# Fitting a helical minibinder to a cell division protein

The starting design is an 89-residue minibinder with four helices, set against a largely hydrophobic face of its target, a cell division protein. Every structure and binding outcome here is a computer prediction, and none has been measured.

Target sequence: MALIHLETFIQAPAARCFDLSLNVDAHSQSLSKSHERPVAGVTSGMMKLGDTVTWEATHFGIRQHLTSEITVYKRPTRFTDEMVKGAFHEIKHSHEFVPQSEGTLMIDEFRFRAPLGVLGRLAEMLFLTQYMKKQLLIRNAYLKQTAEAEEVRAI

Starting design: EEEEEFERLFLENPAEGWELFLLFLEAVREIMRNGGSEEEREAIRAMARATFRLENATDPEERRRLRRELRAMFLRFIRRYRRRRRRRR

In silico complex, binder last:
Amino acid sequence: MALIHLETFIQAPAARCFDLSLNVDAHSQSLSKSHERPVAGVTSGMMKLGDTVTWEATHFGIRQHLTSEITVYKRPTRFTDEMVKGAFHEIKHSHEFVPQSEGTLMIDEFRFRAPLGVLGRLAEMLFLTQYMKKQLLIRNAYLKQTAEAEEVRAI
Amino acid sequence: EEEEEFERLFLENPAEGWELFLLFLEAVREIMRNGGSEEEREAIRAMARATFRLENATDPEERRRLRRELRAMFLRFIRRYRRRRRRRR
Repeated sequence: MALIHLETFIQAPAARCFDLSLNVDAHSQSLSKSHERPVAGVTSGMMKLGDTVTWEATHFGIRQHLTSEITVYKRPTRFTDEMVKGAFHEIKHSHEFVPQSEGTLMIDEFRFRAPLGVLGRLAEMLFLTQYMKKQLLIRNAYLKQTAEAEEVRAI
Repeated sequence: EEEEEFERLFLENPAEGWELFLLFLEAVREIMRNGGSEEEREAIRAMARATFRLENATDPEERRRLRRELRAMFLRFIRRYRRRRRRRR
């Protein structure tokens, strides 16, 4: 099982970070360069416990579909989404939002397993984990920028 | 040298790195279905063993060394296969 752990400090309240992370429209905007868009399930607005969304995206020149479900939901502190259908053997992404004196520490634990047995594990070790980490960093940078901009406007 | 090239391809230019991995998958399929040289088969087995070794390693320094070795094996294998494939135009 491949694991990516990220920590991102966001100068915004935990609830804003939490809600933005579950906003399907914000997610689409954060990865627009990969042409990621929702095509089934909750296709706009906010996801809640048990909700699913099917994402269509282009990765490595290949159009793919991935369906995720919200399996843990504890606003504003944490939620988990898990792949229920897609090209991977397993994906589980836990999100945690820890209040700090000047903002929120957002913690990502992204676990995945590529298909094809040993060949998949080879891909995980060669490059795929780094590729996934890059995509998460792009998403997190967008969320940070957006949450912080909204906080300034609210004042 | 080989680690630097791997980093350039997969970390800096992931689309190019992915194309090489797809070619690798094609190479493995061809060799396993149609028979390759014993050297080609052993290279695939060696990479599988290195992958398993890396999965079970817990020491960070050993993991870095094994990963470099695996990446070098991959690049040498795929360069050799690309030369063989070009001869079949």

The binder's second helix lays Trp18, Phe21, Phe24 and Leu25 across the target's Phe60 and the stretch from Leu119 to Phe127. Its third helix meets Arg121, Leu122 and Met125, with a salt bridge from binder Glu55 to Arg121, and its fourth covers Leu126. Each new design is made from the running best and compared with it.

## The loop after the first helix

Is Phe10 to Gln an improvement over the starting design? Yes, a large predicted improvement. Phe10 rests on the target's Phe127, whereas Gln10 only grazes it and Leu126. The binder shifts: Trp18 gains target Tyr131 and Met132, Glu19 hydrogen-bonds to target His59, and Arg71 loses its hold on Leu126. Removing the ring may let the second helix settle better. This becomes the running best.

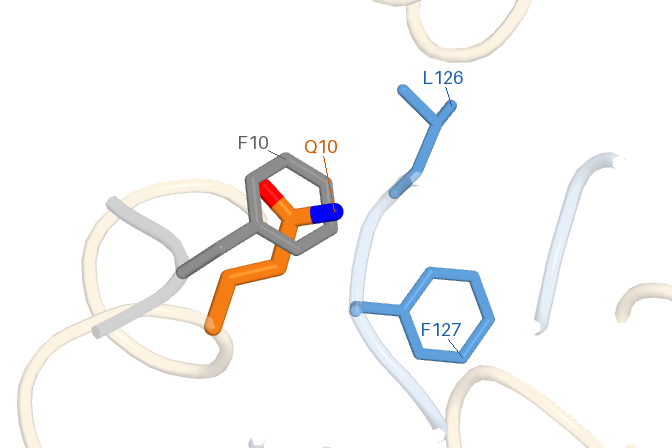
Phe10 to Gln beside target Leu126 and Phe127, with the old side chain gray, the new one orange and target residues blue. Here and below, any dashes link polar atoms that lie close in one sampled model; the description keeps to bonds found in a majority of the models.

## Around the target's Leu116 to Phe127

Is Val28 to Leu positive, negative or null for affinity? Negative, most likely. Both side chains touch target Leu116 and Leu119, but the new Trp18 contact with Met132 and the Glu19 hydrogen bond disappear. The longer side chain may nudge the helix out of place.

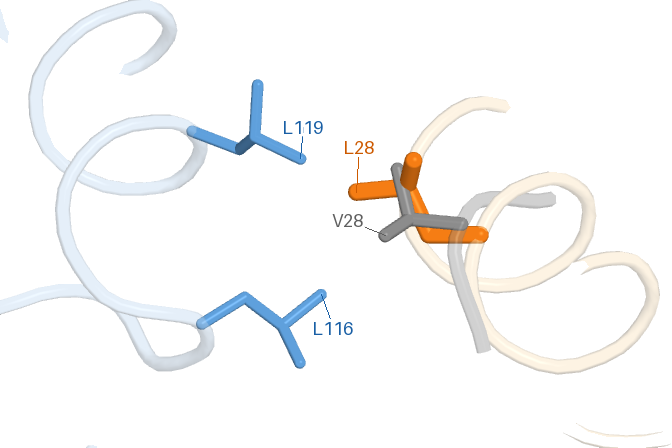
Val28 to Leu, with target Leu116 and Leu119.

Does Phe74 to Tyr strengthen or weaken the complex? It is predicted to weaken it greatly. The ring still meets target Leu122, Leu126 and Phe127, but binder Phe24, Thr51 and Leu70 lose Leu122, Met125 and Leu126, respectively. A hydroxyl is probably hard to accommodate in this oily cluster.

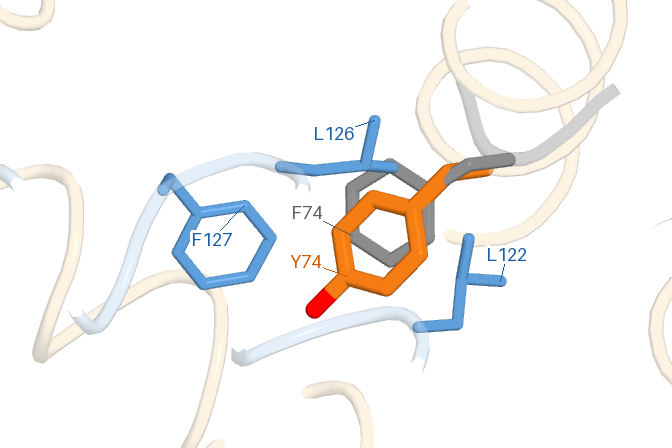
Phe74 to Tyr among target Leu122, Leu126 and Phe127.

Does Val28 to Trp improve on the running best? No, it is a big step backward in predicted binding. Valine fits against target Leu116 and Leu119, while the tryptophan design cannot be placed reliably. Together with the leucine result, this suggests little spare room here.

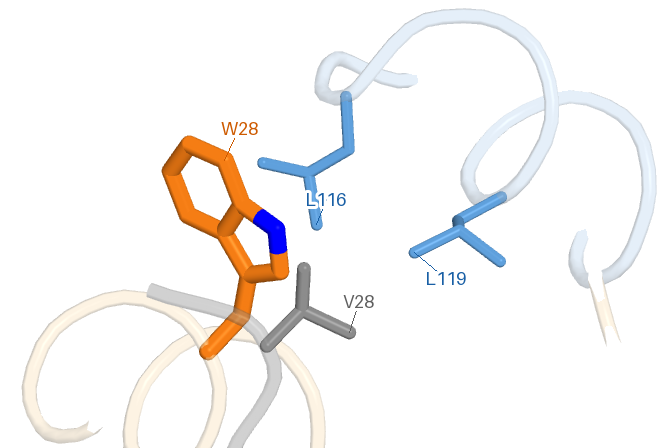
Val28 to Trp near target Leu116 and Leu119.

How do Gln10 to Met, Arg29 to Val and Met47 to Tyr together rate for affinity? Strongly negative, most likely. Beforehand, Met47 sits on target Leu122, Arg29 brushes Pro115 and Leu116, and Gln10 grazes Leu126 and Phe127. Afterward there is no dependable binding arrangement, and no single substitution can be blamed.

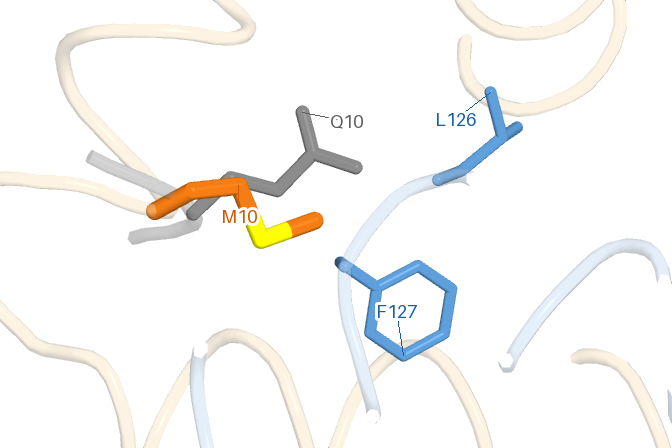
Gln10 to Met, overlaid on the earlier design's pose, with target Leu126 and Phe127.

Does Leu20 to Pro make the complex stronger or weaker? Weaker, by prediction. Leucine lies against target Phe127, which proline scarcely reaches, and neighboring Glu19 loses target His59. Proline lacks the backbone NH that a helix relies on, so it may also distort the second helix.

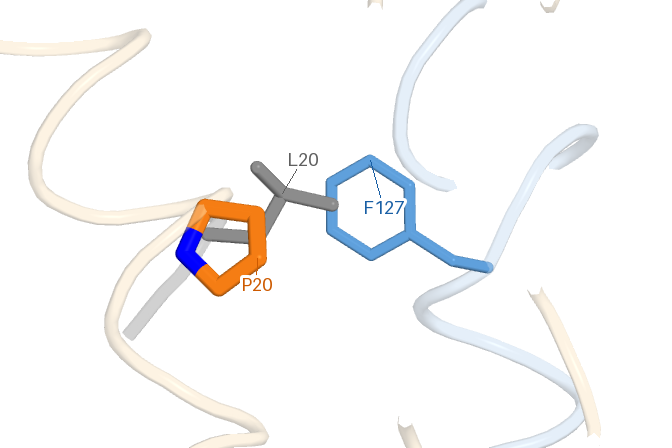
Leu20 to Pro beside target Phe127.

Is Arg71 to Asn an improvement? No, its predicted binding is on par. Since the binder shifted, Arg71 has only skimmed target Leu126, and asparagine does the same, so there seems little to lose. The running best keeps arginine.

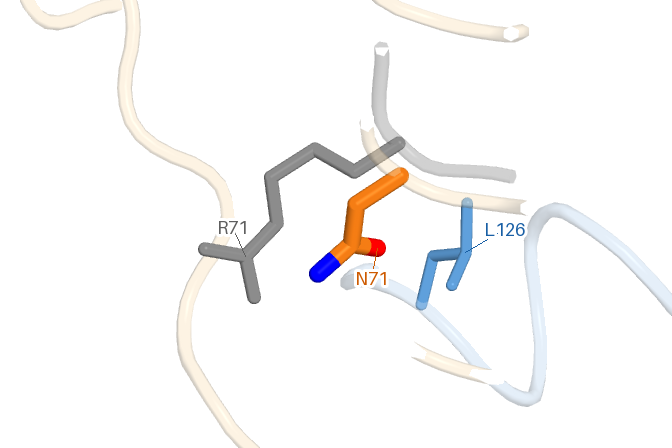
Arg71 to Asn near target Leu126.

Is Phe74 to Leu positive, negative or null for affinity? Probably negative. Leucine keeps target Phe127 but gives up Leu122 and Leu126, while binder Phe24 and Thr51 also lose Leu122 and Met125, respectively. Being hydrophobic is apparently not enough, as this side chain must also reach across the cluster.

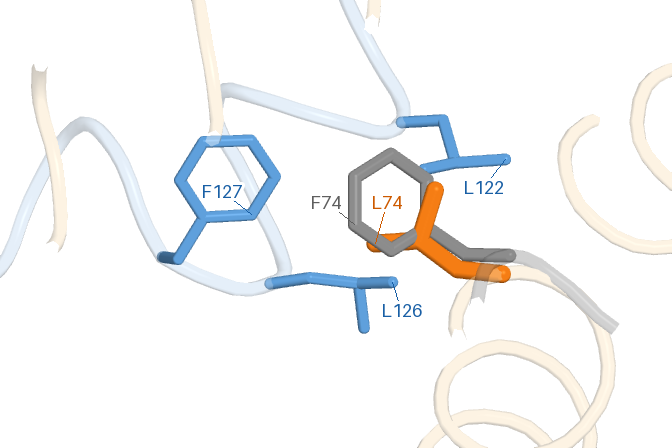
Phe74 to Leu, with target Leu122, Leu126 and Phe127.

Does Phe24 to Tyr strengthen or weaken the complex? It strengthens the modelled complex. Tyrosine keeps the contacts with target Leu119 and Leu122, adds Ala123, and hydrogen-bonds to the backbone of Leu119. Elsewhere, binder Trp18 trades Met132 for Ala87, and Val28 loses Leu119. Unlike the hydroxyl at position 74, this one finds a partner on the target, which plausibly explains the gain. Tyr24 joins Gln10 in the running best.

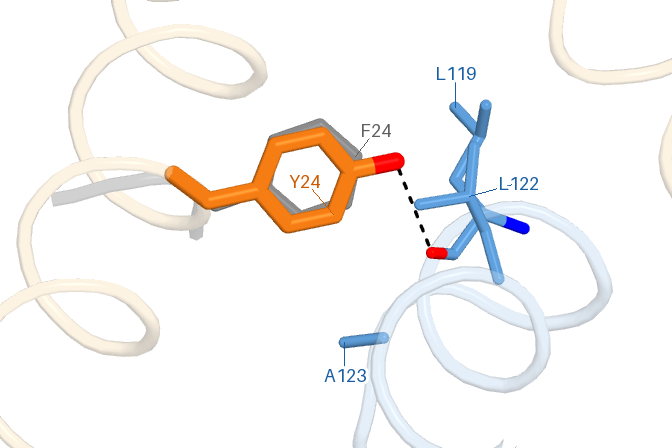
Phe24 to Tyr, with target Leu119, Leu122 and Ala123.

Does Leu25 to Thr improve on the running best? No, the two are predicted to bind about equally. Leucine covers target Pro115 and Leu116, and threonine only Leu116. Binder Val28 regains Leu119, perhaps making up the difference. Leu25 stays.

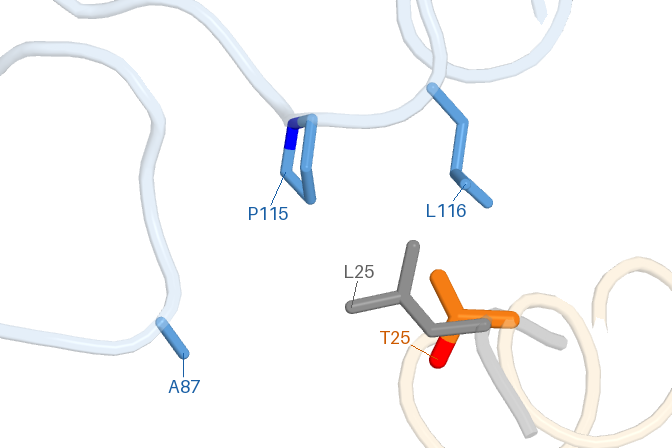
Leu25 to Thr near target Ala87, Pro115 and Leu116.

How does Leu20 to Phe rate for affinity? Negative, most likely. Although larger, phenylalanine makes only glancing contact with target Phe127, where leucine sits firmly. As with proline, that contact fades, suggesting that leucine's shape suits the spot.

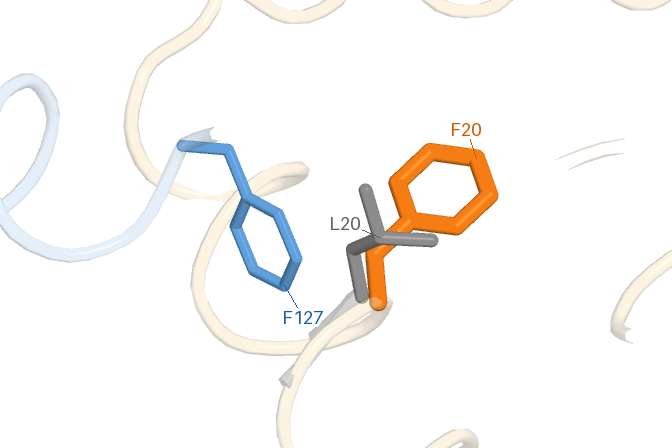
Leu20 to Phe beside target Phe127.

## The rim and the third helix

Does Leu11 to Gln strengthen or weaken the complex? Neither, in the prediction. Leu11 has no consistent target contact by now, and glutamine merely brushes Lys134. Binder Thr51 loses Arg121 at no evident cost. This loop position looks tolerant, and leucine is retained.

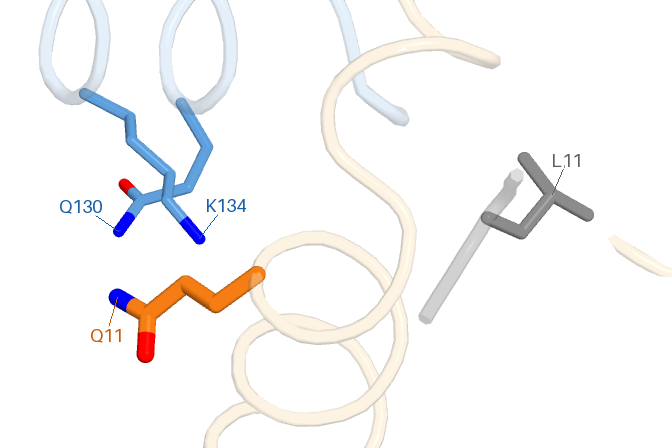
Leu11 to Gln, with the old binder overlaid on the new pose, near target Gln130 and Lys134.

Is Thr51 to Val an improvement? No, it is a predicted step backward. Threonine touches target Val118, Arg121, Leu122 and Met125. Valine, nearly the same size, keeps only Val118 and Leu122, although binder Val28 regains Leu119. A small polar side chain may better suit this border between hydrophobic surface and charged arginine.

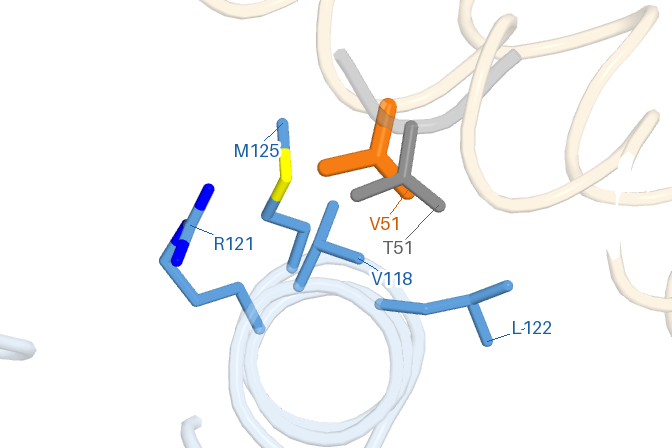
Thr51 to Val among target Val118, Arg121, Leu122 and Met125.

## The His59 patch and the central cluster

Are Phe6 to Leu, Trp18 to Met and Phe74 to Met together positive, negative or null for affinity? Positive, most likely. Position 6 has no lasting target contact before or after. Met18 keeps target His59, Phe88 and Tyr131, but lacks tryptophan's hydrogen bond to His59 and its contact with Ala87. Met74 keeps Leu122, Leu126 and Phe127 and adds Ala123. Meanwhile, binder Tyr24 loses Leu122, and Thr51 loses Arg121 and Met125.

Flexible methionine may supply the reach that leucine lacks at position 74 without tyrosine's hydroxyl, but the credit cannot be divided among the substitutions. All three enter the running best.

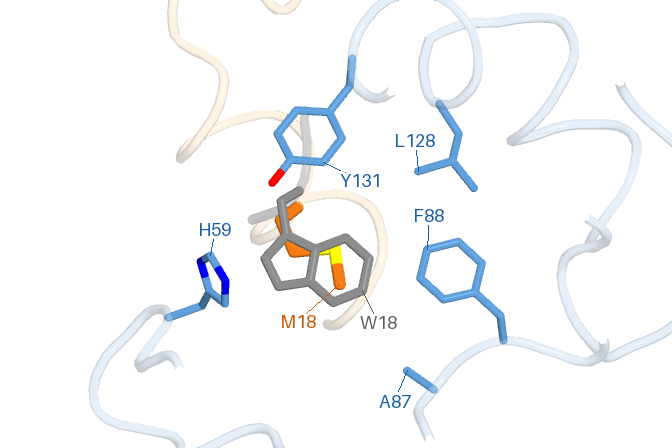
Trp18 to Met, with target His59, Ala87, Phe88, Leu128 and Tyr131.

## The edges of the hydrophobic face

Does Leu54 to Lys strengthen or weaken the complex? It is expected to do neither. Both residues lie against target Met125, with lysine presumably using its hydrocarbon stem. Binder Phe52, Glu55 and Leu70 lose Val118, Met125 and Leu126, respectively, and the contacts do not explain why this costs so little. Leu54 stays.

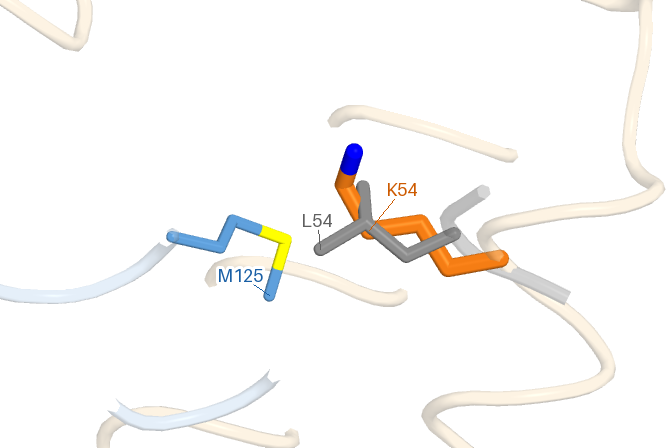
Leu54 to Lys beside target Met125.

Does Leu25 to Asn improve on the running best? No, predicted binding slips. Like threonine, asparagine keeps target Leu116, drops Pro115 and lets binder Val28 reach Leu119. This time, binder Phe21 also trades Ala123 for Ala87. Threonine's methyl group may suit this nonpolar spot better than an amide does, though the two are tested in different backgrounds.

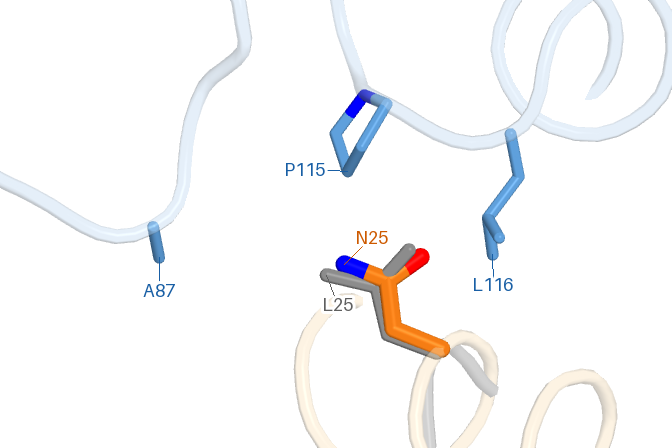
Leu25 to Asn near target Ala87, Pro115 and Leu116.

How does Gln10 to Asn rate for affinity? Null, most likely. Neither residue keeps a regular target contact at this stage. That fits the idea that the earlier gain comes from removing phenylalanine more than from any bond glutamine makes. Gln10 is kept.

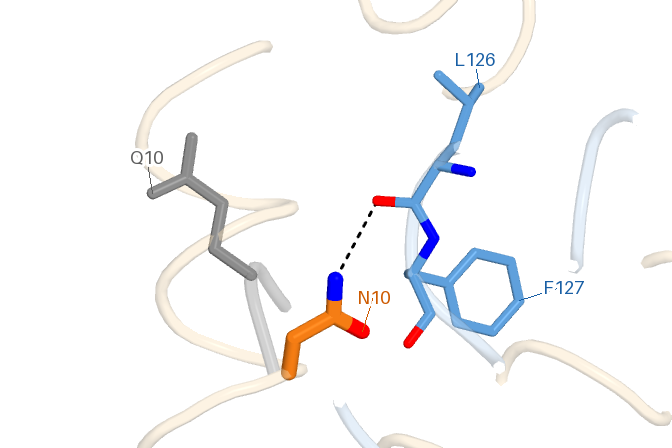
Gln10 to Asn, with the old binder overlaid on the new pose, near target Leu126 and Phe127.

## What this target wants

The best design overall carries Phe6 to Leu, Phe10 to Gln, Trp18 to Met, Phe24 to Tyr and Phe74 to Met. It is predicted to bind far better than the start, with a confidently modelled interface.

Final design: EEEEELERLQLENPAEGMELFLLYLEAVREIMRNGGSEEEREAIRAMARATFRLENATDPEERRRLRRELRAMMLRFIRRYRRRRRRRR

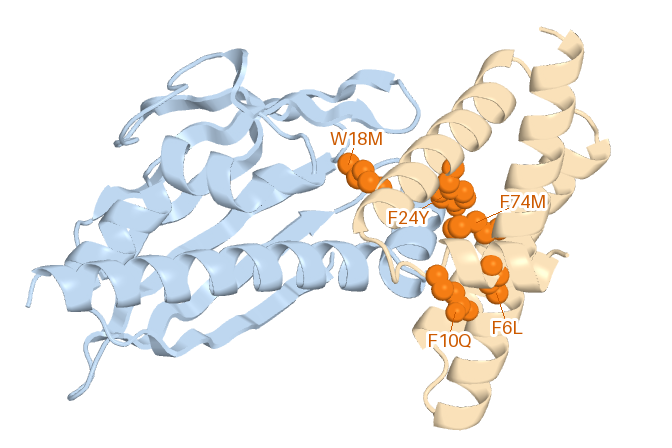
The final complex, with the target pale blue, the binder pale orange and side chains that differ from the start as orange spheres.

The predictions favor a closely fitted hydrophobic cover over the target's Leu116 to Leu128. On the binder's second helix, that means leucine at 20 against Phe127, an untested but widely connected Phe21, and Tyr24 with its hydrogen bond to the backbone of Leu119. Position 25 takes leucine or threonine, and 28 does best with compact valine. Position 74 favors a nonpolar side chain with reach, such as phenylalanine or methionine.

Around that core, Met18 meets the target's His59, Phe88 and Tyr131, threonine is preferred to valine at 51, and Glu55 keeps its salt bridge to Arg121. Position 10 favors a polar amide over the original ring, while 11, 54 and 71 tolerate the polar replacements tried.

The predictions argue against extra bulk at 28, proline or phenylalanine at 20, asparagine at 25, and tyrosine or leucine at 74. Within the hydrophobic core, they favor adding a polar group only where the target offers it a partner.